# Minibinder against a 4Fe-4S ferredoxin-type domain-containing protein

The target is a 4Fe-4S ferredoxin-type domain-containing protein from Bacillota, and the sequence shown may be only one domain of it. The binder is a minibinder of 64 residues.

Target sequence: MNKQKGFLINLDKCIGCKGCEMACQNEHRLLEKRRRKITGFDDRQRDVSGFISMACNHCESPACIAVCPKHCFKKRRNGIVFHDALHCSGCKSCVGACPFGAPKYITITGKVDKCNMCAERLEHGLQPACTSSCITGALSLINLSANENMYCRLPANIKMAQFTKPSVRFILPNKPKQYWLKADKSGEEGLT

Starting binder, the first template: SSYMEEIEKNPDLRLMYNIMMYVYKDHMAENYEDLSDEEAEEARKLYMENMDAYMEEIVKAVLQ

Modelled complex:
Amino acid sequence: MNKQKGFLINLDKCIGCKGCEMACQNEHRLLEKRRRKITGFDDRQRDVSGFISMACNHCESPACIAVCPKHCFKKRRNGIVFHDALHCSGCKSCVGACPFGAPKYITITGKVDKCNMCAERLEHGLQPACTSSCITGALSLINLSANENMYCRLPANIKMAQFTKPSVRFILPNKPKQYWLKADKSGEEGLT
Amino acid sequence: SSYMEEIEKNPDLRLMYNIMMYVYKDHMAENYEDLSDEEAEEARKLYMENMDAYMEEIVKAVLQ
Repeated sequence: MNKQKGFLINLDKCIGCKGCEMACQNEHRLLEKRRRKITGFDDRQRDVSGFISMACNHCESPACIAVCPKHCFKKRRNGIVFHDALHCSGCKSCVGACPFGAPKYITITGKVDKCNMCAERLEHGLQPACTSSCITGALSLINLSANENMYCRLPANIKMAQFTKPSVRFILPNKPKQYWLKADKSGEEGLT
Repeated sequence: SSYMEEIEKNPDLRLMYNIMMYVYKDHMAENYEDLSDEEAEEARKLYMENMDAYMEEIVKAVLQ
């Protein structure tokens, strides 16, 4: 059964510790560039600061597949976008085409590198290295194929929909964690 | 095209837009070192087009 997997990113829980970056670096022996990066943000309007962990979004309509002249990118039935580095020519077309900057050109190898959702770990019933290392649970892997629309979506449908439609979901920061547990249906009746 | 007004009215949409601009700058800054000026400009244009389309779809979903 084919189920699109995607990362769920809880922006309220991320503390910016970079454990996910280090776990990814170690798991894949990355030397030059990072597949997953922690980015700090500041939003004056909501008076909130925080961190977001992002890598390849394993899009439903990947731009990288569309532009690769060697056909090195393939969308697997489980939704993972794979890159076959063995046949990569290093042309960098995918680096320029991905709107999220996920493919990275590696000068030492002359080839592109990208997150593969830790496909080998998943085959053995393990989580991706990044989610496994996340001490707060801010970063997790979910199945998107069910009608799980409770999370804020980020690019679900774009002008270049046949190229992208990223498979990532968010829980936005600034929710009252102590006061508003999502189990409370009414919300207005609050605590007494 | 003109969904930016709706984005600015909705705190959650505005927050997501702002956060994605930080992500874009961080990830693409590293990539631009490996691109020609023309390639980098094309990547920037593509990113902005995708972001606009994404926000338009989110606004439509929120308004429904």

Every structure, contact and outcome on this page was computed by a structure prediction model; none of it was measured in an assay.

## Helix 2 along the K37–T39 strand, and the outer turns of helix 3

The first mutant carried D to N at position 26 of the binder, in helix 2. In the template, D26 formed a salt bridge with target K37 and a hydrogen bond to target T39, and its backbone also bonded to K37. In this variant, recognition of the target was predicted to be poorer than in the template. N26 kept the backbone bond to K37 and its contact with T39, but the salt bridge and the bond to T39 were gone. Asparagine has no charge to offer a lysine, which probably contributed. The binder also shifted on the target, so the loss may not be purely local. The starting design remained the template.

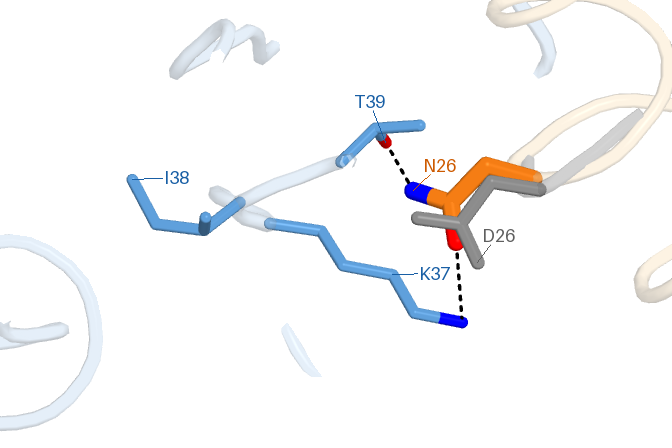
Close-up of D to N at position 26 of the binder, with the old side chain in gray, the new one in orange and target residues K37, I38 and T39 in blue. Only one of the repeated predictions is pictured each time, with dashes for its possible hydrogen bonds; the text counts only contacts that most of the models share.

The next substitution was E to D at position 49, in helix 3. E49 had no lasting contact with the target. The predicted effect on target engagement was nil: the mutant was comparable to the template. D49 made no lasting contact either. Both residues are acidic and differ only by a short length of chain, so a neutral result is unsurprising at a position that does not meet the target. The template was unchanged.

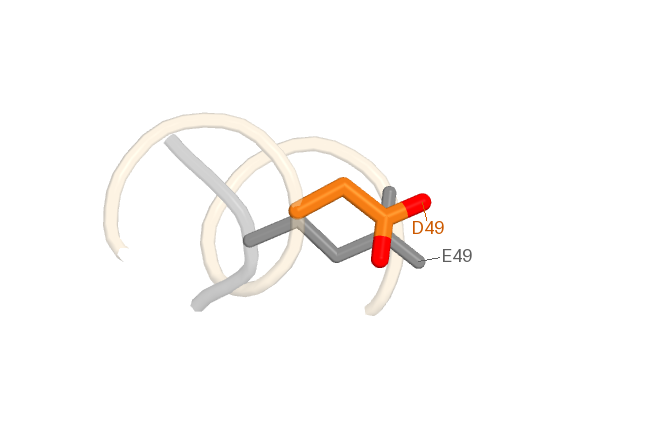
Close-up of E to D at position 49, with the old binder laid onto the new pose and no target residue near enough to be drawn.

A double mutant followed, with M to F at position 16 in helix 2 and Y to F at position 54 in helix 3. M16 lay against target L154, F170 and L172, while Y54 rested on target I158. Assuming the binder acquired both substitutions, the complex was predicted to be more stable. F16 stayed on F170 and L172 but lost L154, and F54 had no lasting contact in this model. The backbone bond from binder H27 to target K104 also disappeared. The contacts therefore do not explain the gain, and it cannot be assigned to either substitution alone. The double mutant became the template.

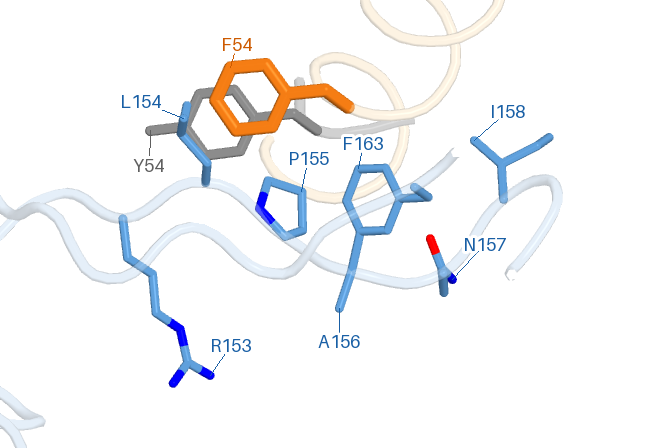
Close-up of Y to F at position 54, with target residues R153, L154, P155, A156, N157, I158 and F163.

On this new template, a triple mutant combined F to I at position 16, N to T at position 31 and F to L at position 54. F16 covered target F170 and L172. N31, in helix 2, touched target V95 and hydrogen-bonded to the backbone of G101 and P103. F54 had no lasting contact. In the triple variant, recognition of the target was predicted to be poorer than in the template. I16 made only slight contact with C152, L154 and L172, T31 lost both hydrogen bonds, and L54 grazed F100 and P155. Binder V23 also came away from target I52. Weaker contacts at 16 and 31 are a plausible cause, but the three substitutions were not separated. The template stayed as it was.

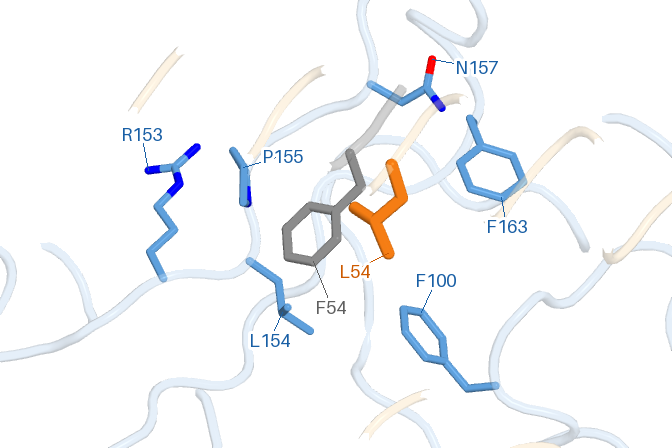
Close-up of F to L at position 54, with target residues F100, R153, L154, P155, N157 and F163.

## The G96–A97 patch and the charged residues of helix 2

L to M at position 46 came next. L46, in helix 3, sat against target A97. The predicted effect on target engagement was neutral, with the mutant comparable to the template. M46 covered both G96 and A97. Leucine and methionine are both hydrophobic and similar in size, which probably explains why the exchange was tolerated. The template did not change.

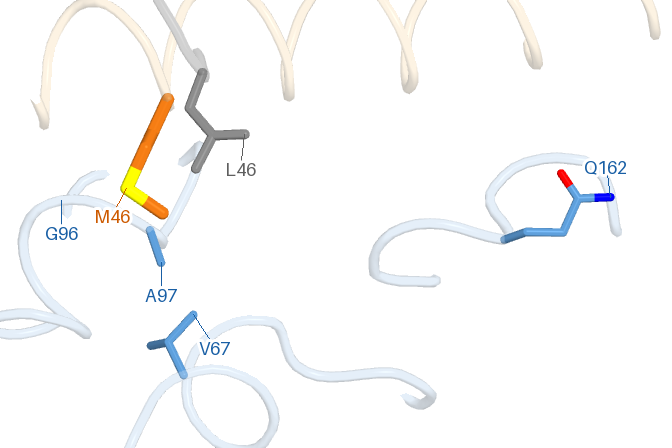
Close-up of L to M at position 46, with target residues V67, G96, A97 and Q162.

At position 30, in helix 2, the substitution was E to V. E30 lay beside target K33 and formed salt bridges with K37 and K104. Assuming the binder acquired this substitution, the complex was predicted to be as stable as before. V30 could form no salt bridge, yet it touched K33 and K104. Contact with the carbon chains of these lysines may have made up for the lost charge pairing, though the contacts do not prove it. E30 was kept in the template.

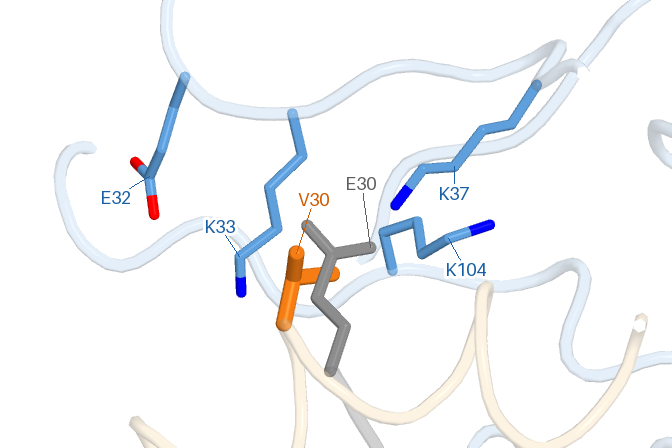
Close-up of E to V at position 30, with target residues E32, K33, K37 and K104.

The following mutant paired D to S at position 12, in helix 2, with L to Y at position 46. D12 formed a salt bridge with target R46 and touched L172, while L46 again sat against A97. In the double variant, recognition of the target was predicted to be poorer than in the template. S12 merely grazed L172, and Y46 remained on A97. The loss of the charge facing R46 may have mattered, but the larger, more polar tyrosine could equally be at fault. Neither substitution was carried forward.

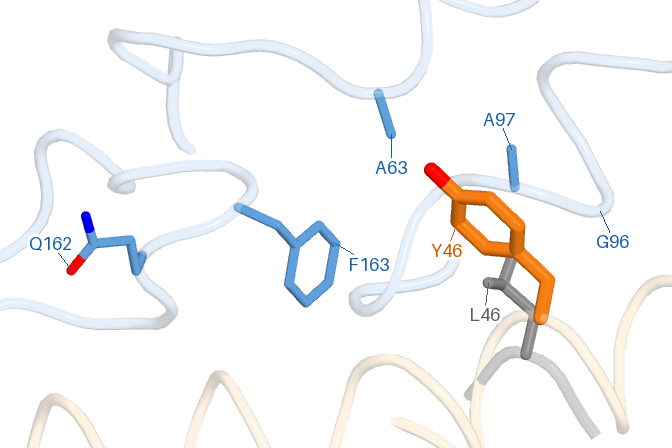
Close-up of L to Y at position 46, with target residues A63, G96, A97, Q162 and F163.

D to N at position 26 was then made again, this time on the template carrying F16 and F54. D26 had the same contacts as before: a salt bridge with K37, a hydrogen bond to T39 and a backbone bond to K37. The predicted effect on target engagement was now neutral, comparable to the template. Here N26 kept the backbone bond and hydrogen-bonded to K37, T39 and the backbone of I38. These bonds, absent from the first attempt, may have compensated for the missing charge. The template still kept D26.

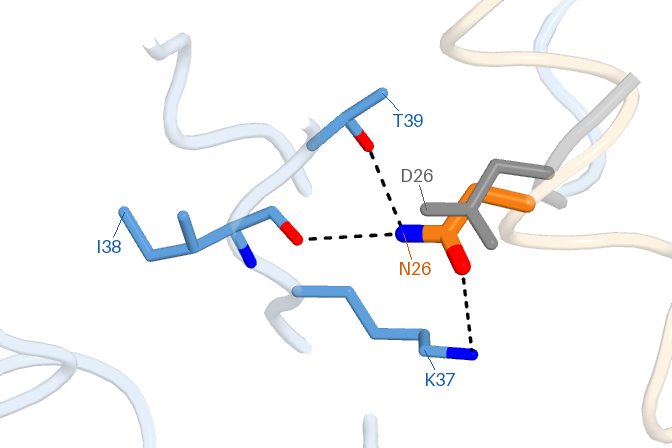
Close-up of D to N at position 26 in the later template, with target residues K37, I38 and T39.

## The far end of helix 3, and helix 2 at positions 15 and 27

F to L at position 54 was next tested alone. F54 had no lasting contact in the template. Assuming the binder acquired this substitution, the complex was predicted to be more stable. L54 settled against target P99, F100 and F163, so added hydrophobic contact is a likely reason. In the earlier triple mutant the same leucine had accompanied a poorer prediction, which suggests that the loss there came from the other substitutions or from the combination. L54 entered the template.

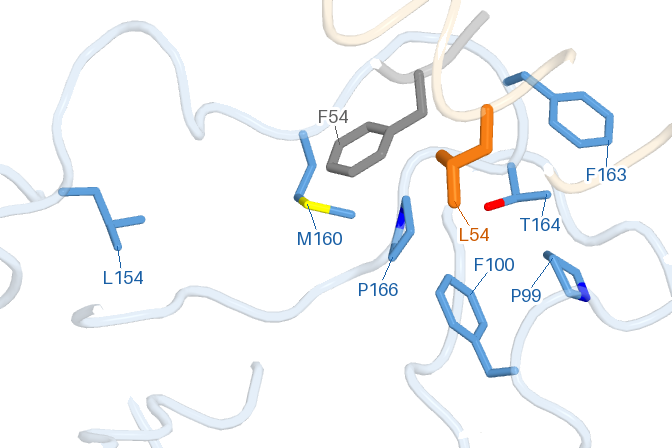
Close-up of F to L at position 54 tested alone, with target residues P99, F100, L154, M160, F163, T164 and P166.

The next substitution was A to E at position 61, near the end of helix 3. A61 made only slight contact with target K159. In this variant, recognition of the target was predicted to be poorer than in the template. E61 merely grazed I158, while contacts were lost elsewhere, including binder L15 with target V48 and binder M51 with target P99. A larger, charged side chain may fit this spot less well than alanine, but the local contacts explain little. A61 was retained.

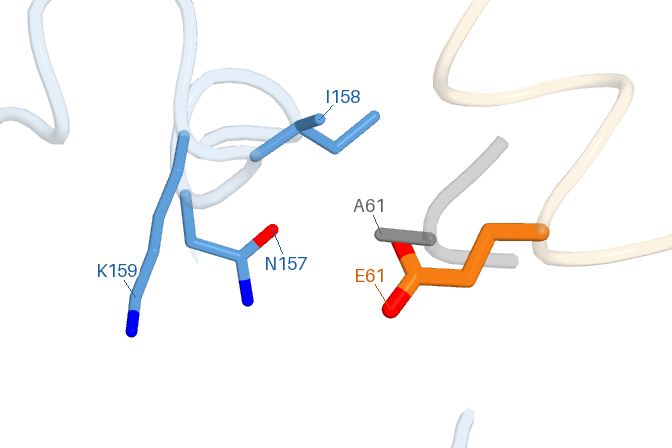
Close-up of A to E at position 61, with target residues N157, I158 and K159.

A second triple mutant joined L to Q at position 15, H to N at position 27 and L to F at position 54. L15 lay against target D43, R46, V48 and P173. H27 touched K37, G101 and K104, with hydrogen bonds to K104 and the backbone of M54. L54 covered P99, F100 and F163. The predicted effect on target engagement was an improvement over the template. Q15 hydrogen-bonded to D43 and R46, N27 to the backbone of F100, and F54 reached F100, I158, A161, F163 and P166. Polar Q15 suits its charged neighbors, and the F54 ring found a broad hydrophobic surface, but the gain belongs to the set. All three substitutions were carried forward.

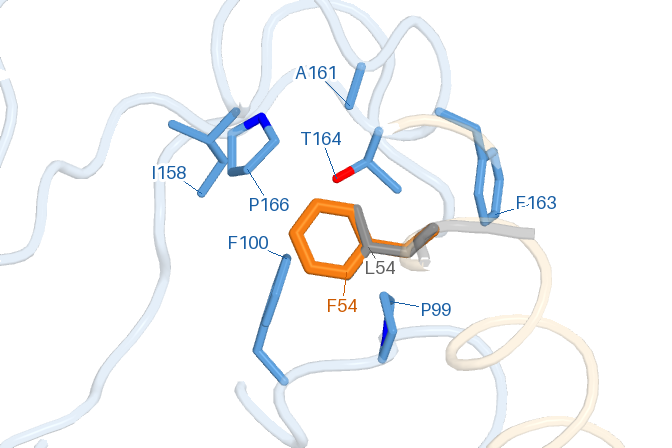
Close-up of L to F at position 54, with target residues P99, F100, I158, A161, F163, T164 and P166.

E to R at position 57, in helix 3, followed. E57 lay against target A161 and F163, and its side chain hydrogen-bonded to the backbone of Q162. Assuming the binder acquired this substitution, the complex was predicted to be far less stable. R57 had no lasting contact with the target, and F54 lost I158. The reversed charge and longer side chain probably could not replace what glutamate did here. E57 stayed.

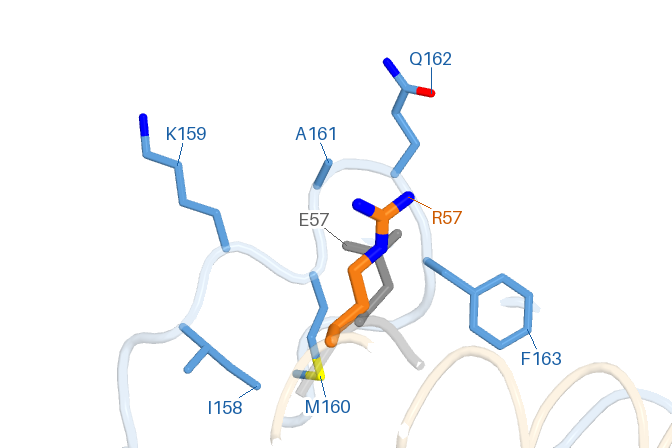
Close-up of E to R at position 57, with target residues I158, K159, M160, A161, Q162 and F163.

## The middle of helix 3 and its neighbor Y32

The substitution at position 47, in helix 3, was Y to V. The Y47 side chain lay against target P99 and G101 and hydrogen-bonded to their backbones, while its own backbone bonded to that of G96. In this variant, recognition of the target was predicted to be far poorer than in the template. V47 kept only a contact with G96. Valine has neither a ring nor a hydroxyl, so it could not reproduce the tyrosine's side-chain contacts. Y47 was kept.

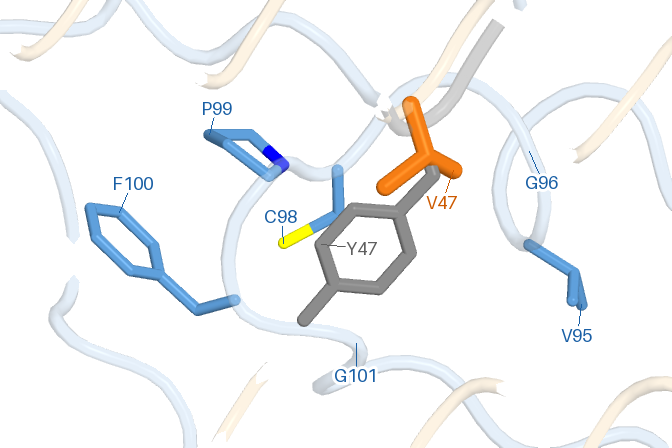
Close-up of Y to V at position 47, with target residues V95, G96, C98, P99, F100 and G101.

One turn further along helix 3, the next mutant carried M to F at position 51. M51 rested on target P99. The predicted effect on target engagement was an improvement over the template. F51 itself only grazed P99. Elsewhere, binder F16 regained L154, I19 met P173 and V23 met I52, while M20 lost F100. The direct contacts of F51 do not account for the gain; the changes along helix 2 may be part of it. F51 joined the template.

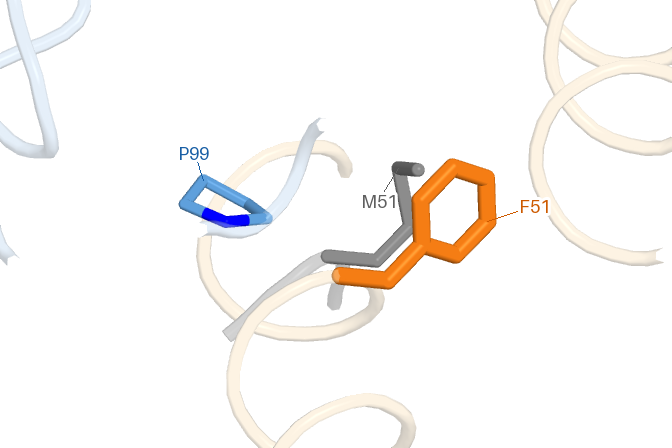
Close-up of M to F at position 51, with target residue P99.

Y to H at position 32, at the end of helix 2, was tried next. Y32 lay against target V95. Assuming the binder acquired this substitution, the complex was predicted to be less stable. H32 had no lasting contact with the target, and N31 lost its hydrogen bond to K104. Histidine is smaller and more polar than tyrosine, and so probably a poorer partner for a valine. The template was unchanged.

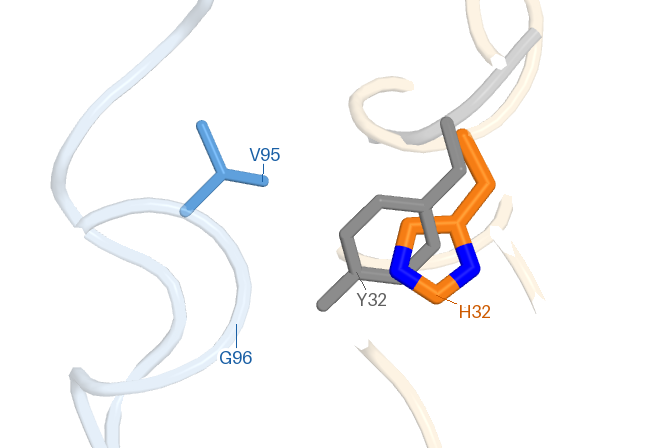
Close-up of Y to H at position 32, with target residues V95 and G96.

The same position then received Y to K, again replacing the tyrosine that covered V95. In this variant, recognition of the target was predicted to be poorer than in the template. K32 also failed to hold V95, and N31 lost its bonds to K104 and to the backbone of G101. A charged side chain is likewise a poor match for a hydrophobic valine. Y32 remained.

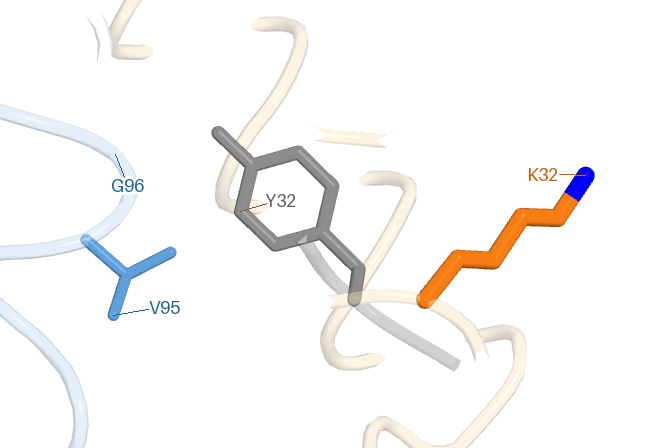
Close-up of Y to K at position 32, with target residues V95 and G96.

N to Y at position 50 was the last substitution. N50, in helix 3, hydrogen-bonded to the backbone of target A97 and touched P99 and F163. The predicted effect on target engagement was a large reduction relative to the template. Y50 spread over A63, V67, A97 and F163 but lost the hydrogen bond, while I19 and V23 on helix 2 lost P173 and I52. The bulkier ring probably disturbed a close fit that the extra contact did not repay.

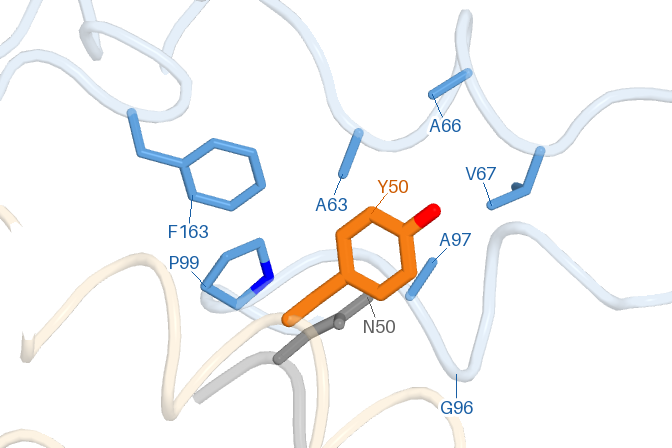
Close-up of N to Y at position 50, with target residues A63, A66, V67, G96, A97, P99 and F163.

## The final design

The overall best was the mutant that introduced F51. It differs from the start by Q15, F16, N27, F51 and F54, and was predicted to bind far better than the starting design.

Final binder: SSYMEEIEKNPDLRQFYNIMMYVYKDNMAENYEDLSDEEAEEARKLYMENFDAFMEEIVKAVLQ

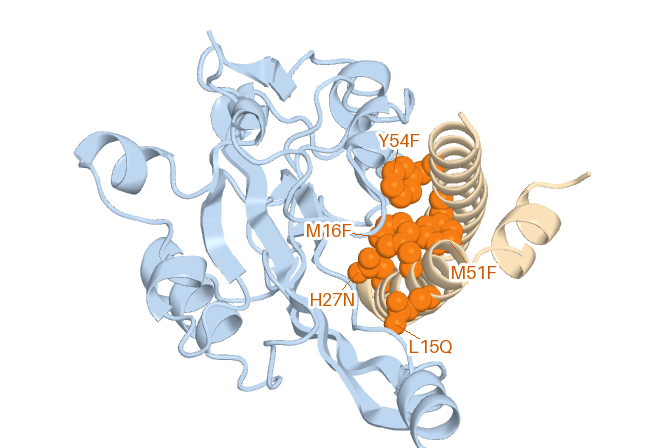
The whole final complex, with the target in pale blue, the binder in pale orange and the side chains that differ from the start as orange spheres.

## What this target wants from a binder

The predictions favor a helix 3 that fits closely over the target's G96–G101 segment and the region from N157 to P166. Y47 and N50 carry the first part: a tyrosine that both covers P99 and G101 and bonds to the backbone, and a compact amide that bonds to the backbone of A97. Valine at 47 and tyrosine at 50 were both predicted to be very costly. E57 matters similarly, through Q162, A161 and F163, and arginine should be avoided there.

Position 54 wants a hydrophobic side chain facing F100 and F163. Leucine helped when tested alone, and phenylalanine served well in the later combination, so the predictions do not settle which is better. Position 46 accepts leucine or methionine against A97; tyrosine there was tried only in a poorer pair. Position 61 favors small alanine over glutamate, and position 51 favors phenylalanine over methionine, for reasons the contacts leave open.

On helix 2, position 32 needs tyrosine's hydrophobic bulk against V95, not histidine or lysine. F16 suits the greasy patch of L154, F170 and L172, although its benefit was never isolated. The same caution applies to Q15 beside D43 and N27 near K37, K104 and F100. Facing the lysines, D26 is the safer choice, since asparagine matched it in only one of two templates, while position 30 tolerated either glutamate or valine. Position 49, away from the target, offers little to gain from exchanging one acid for another.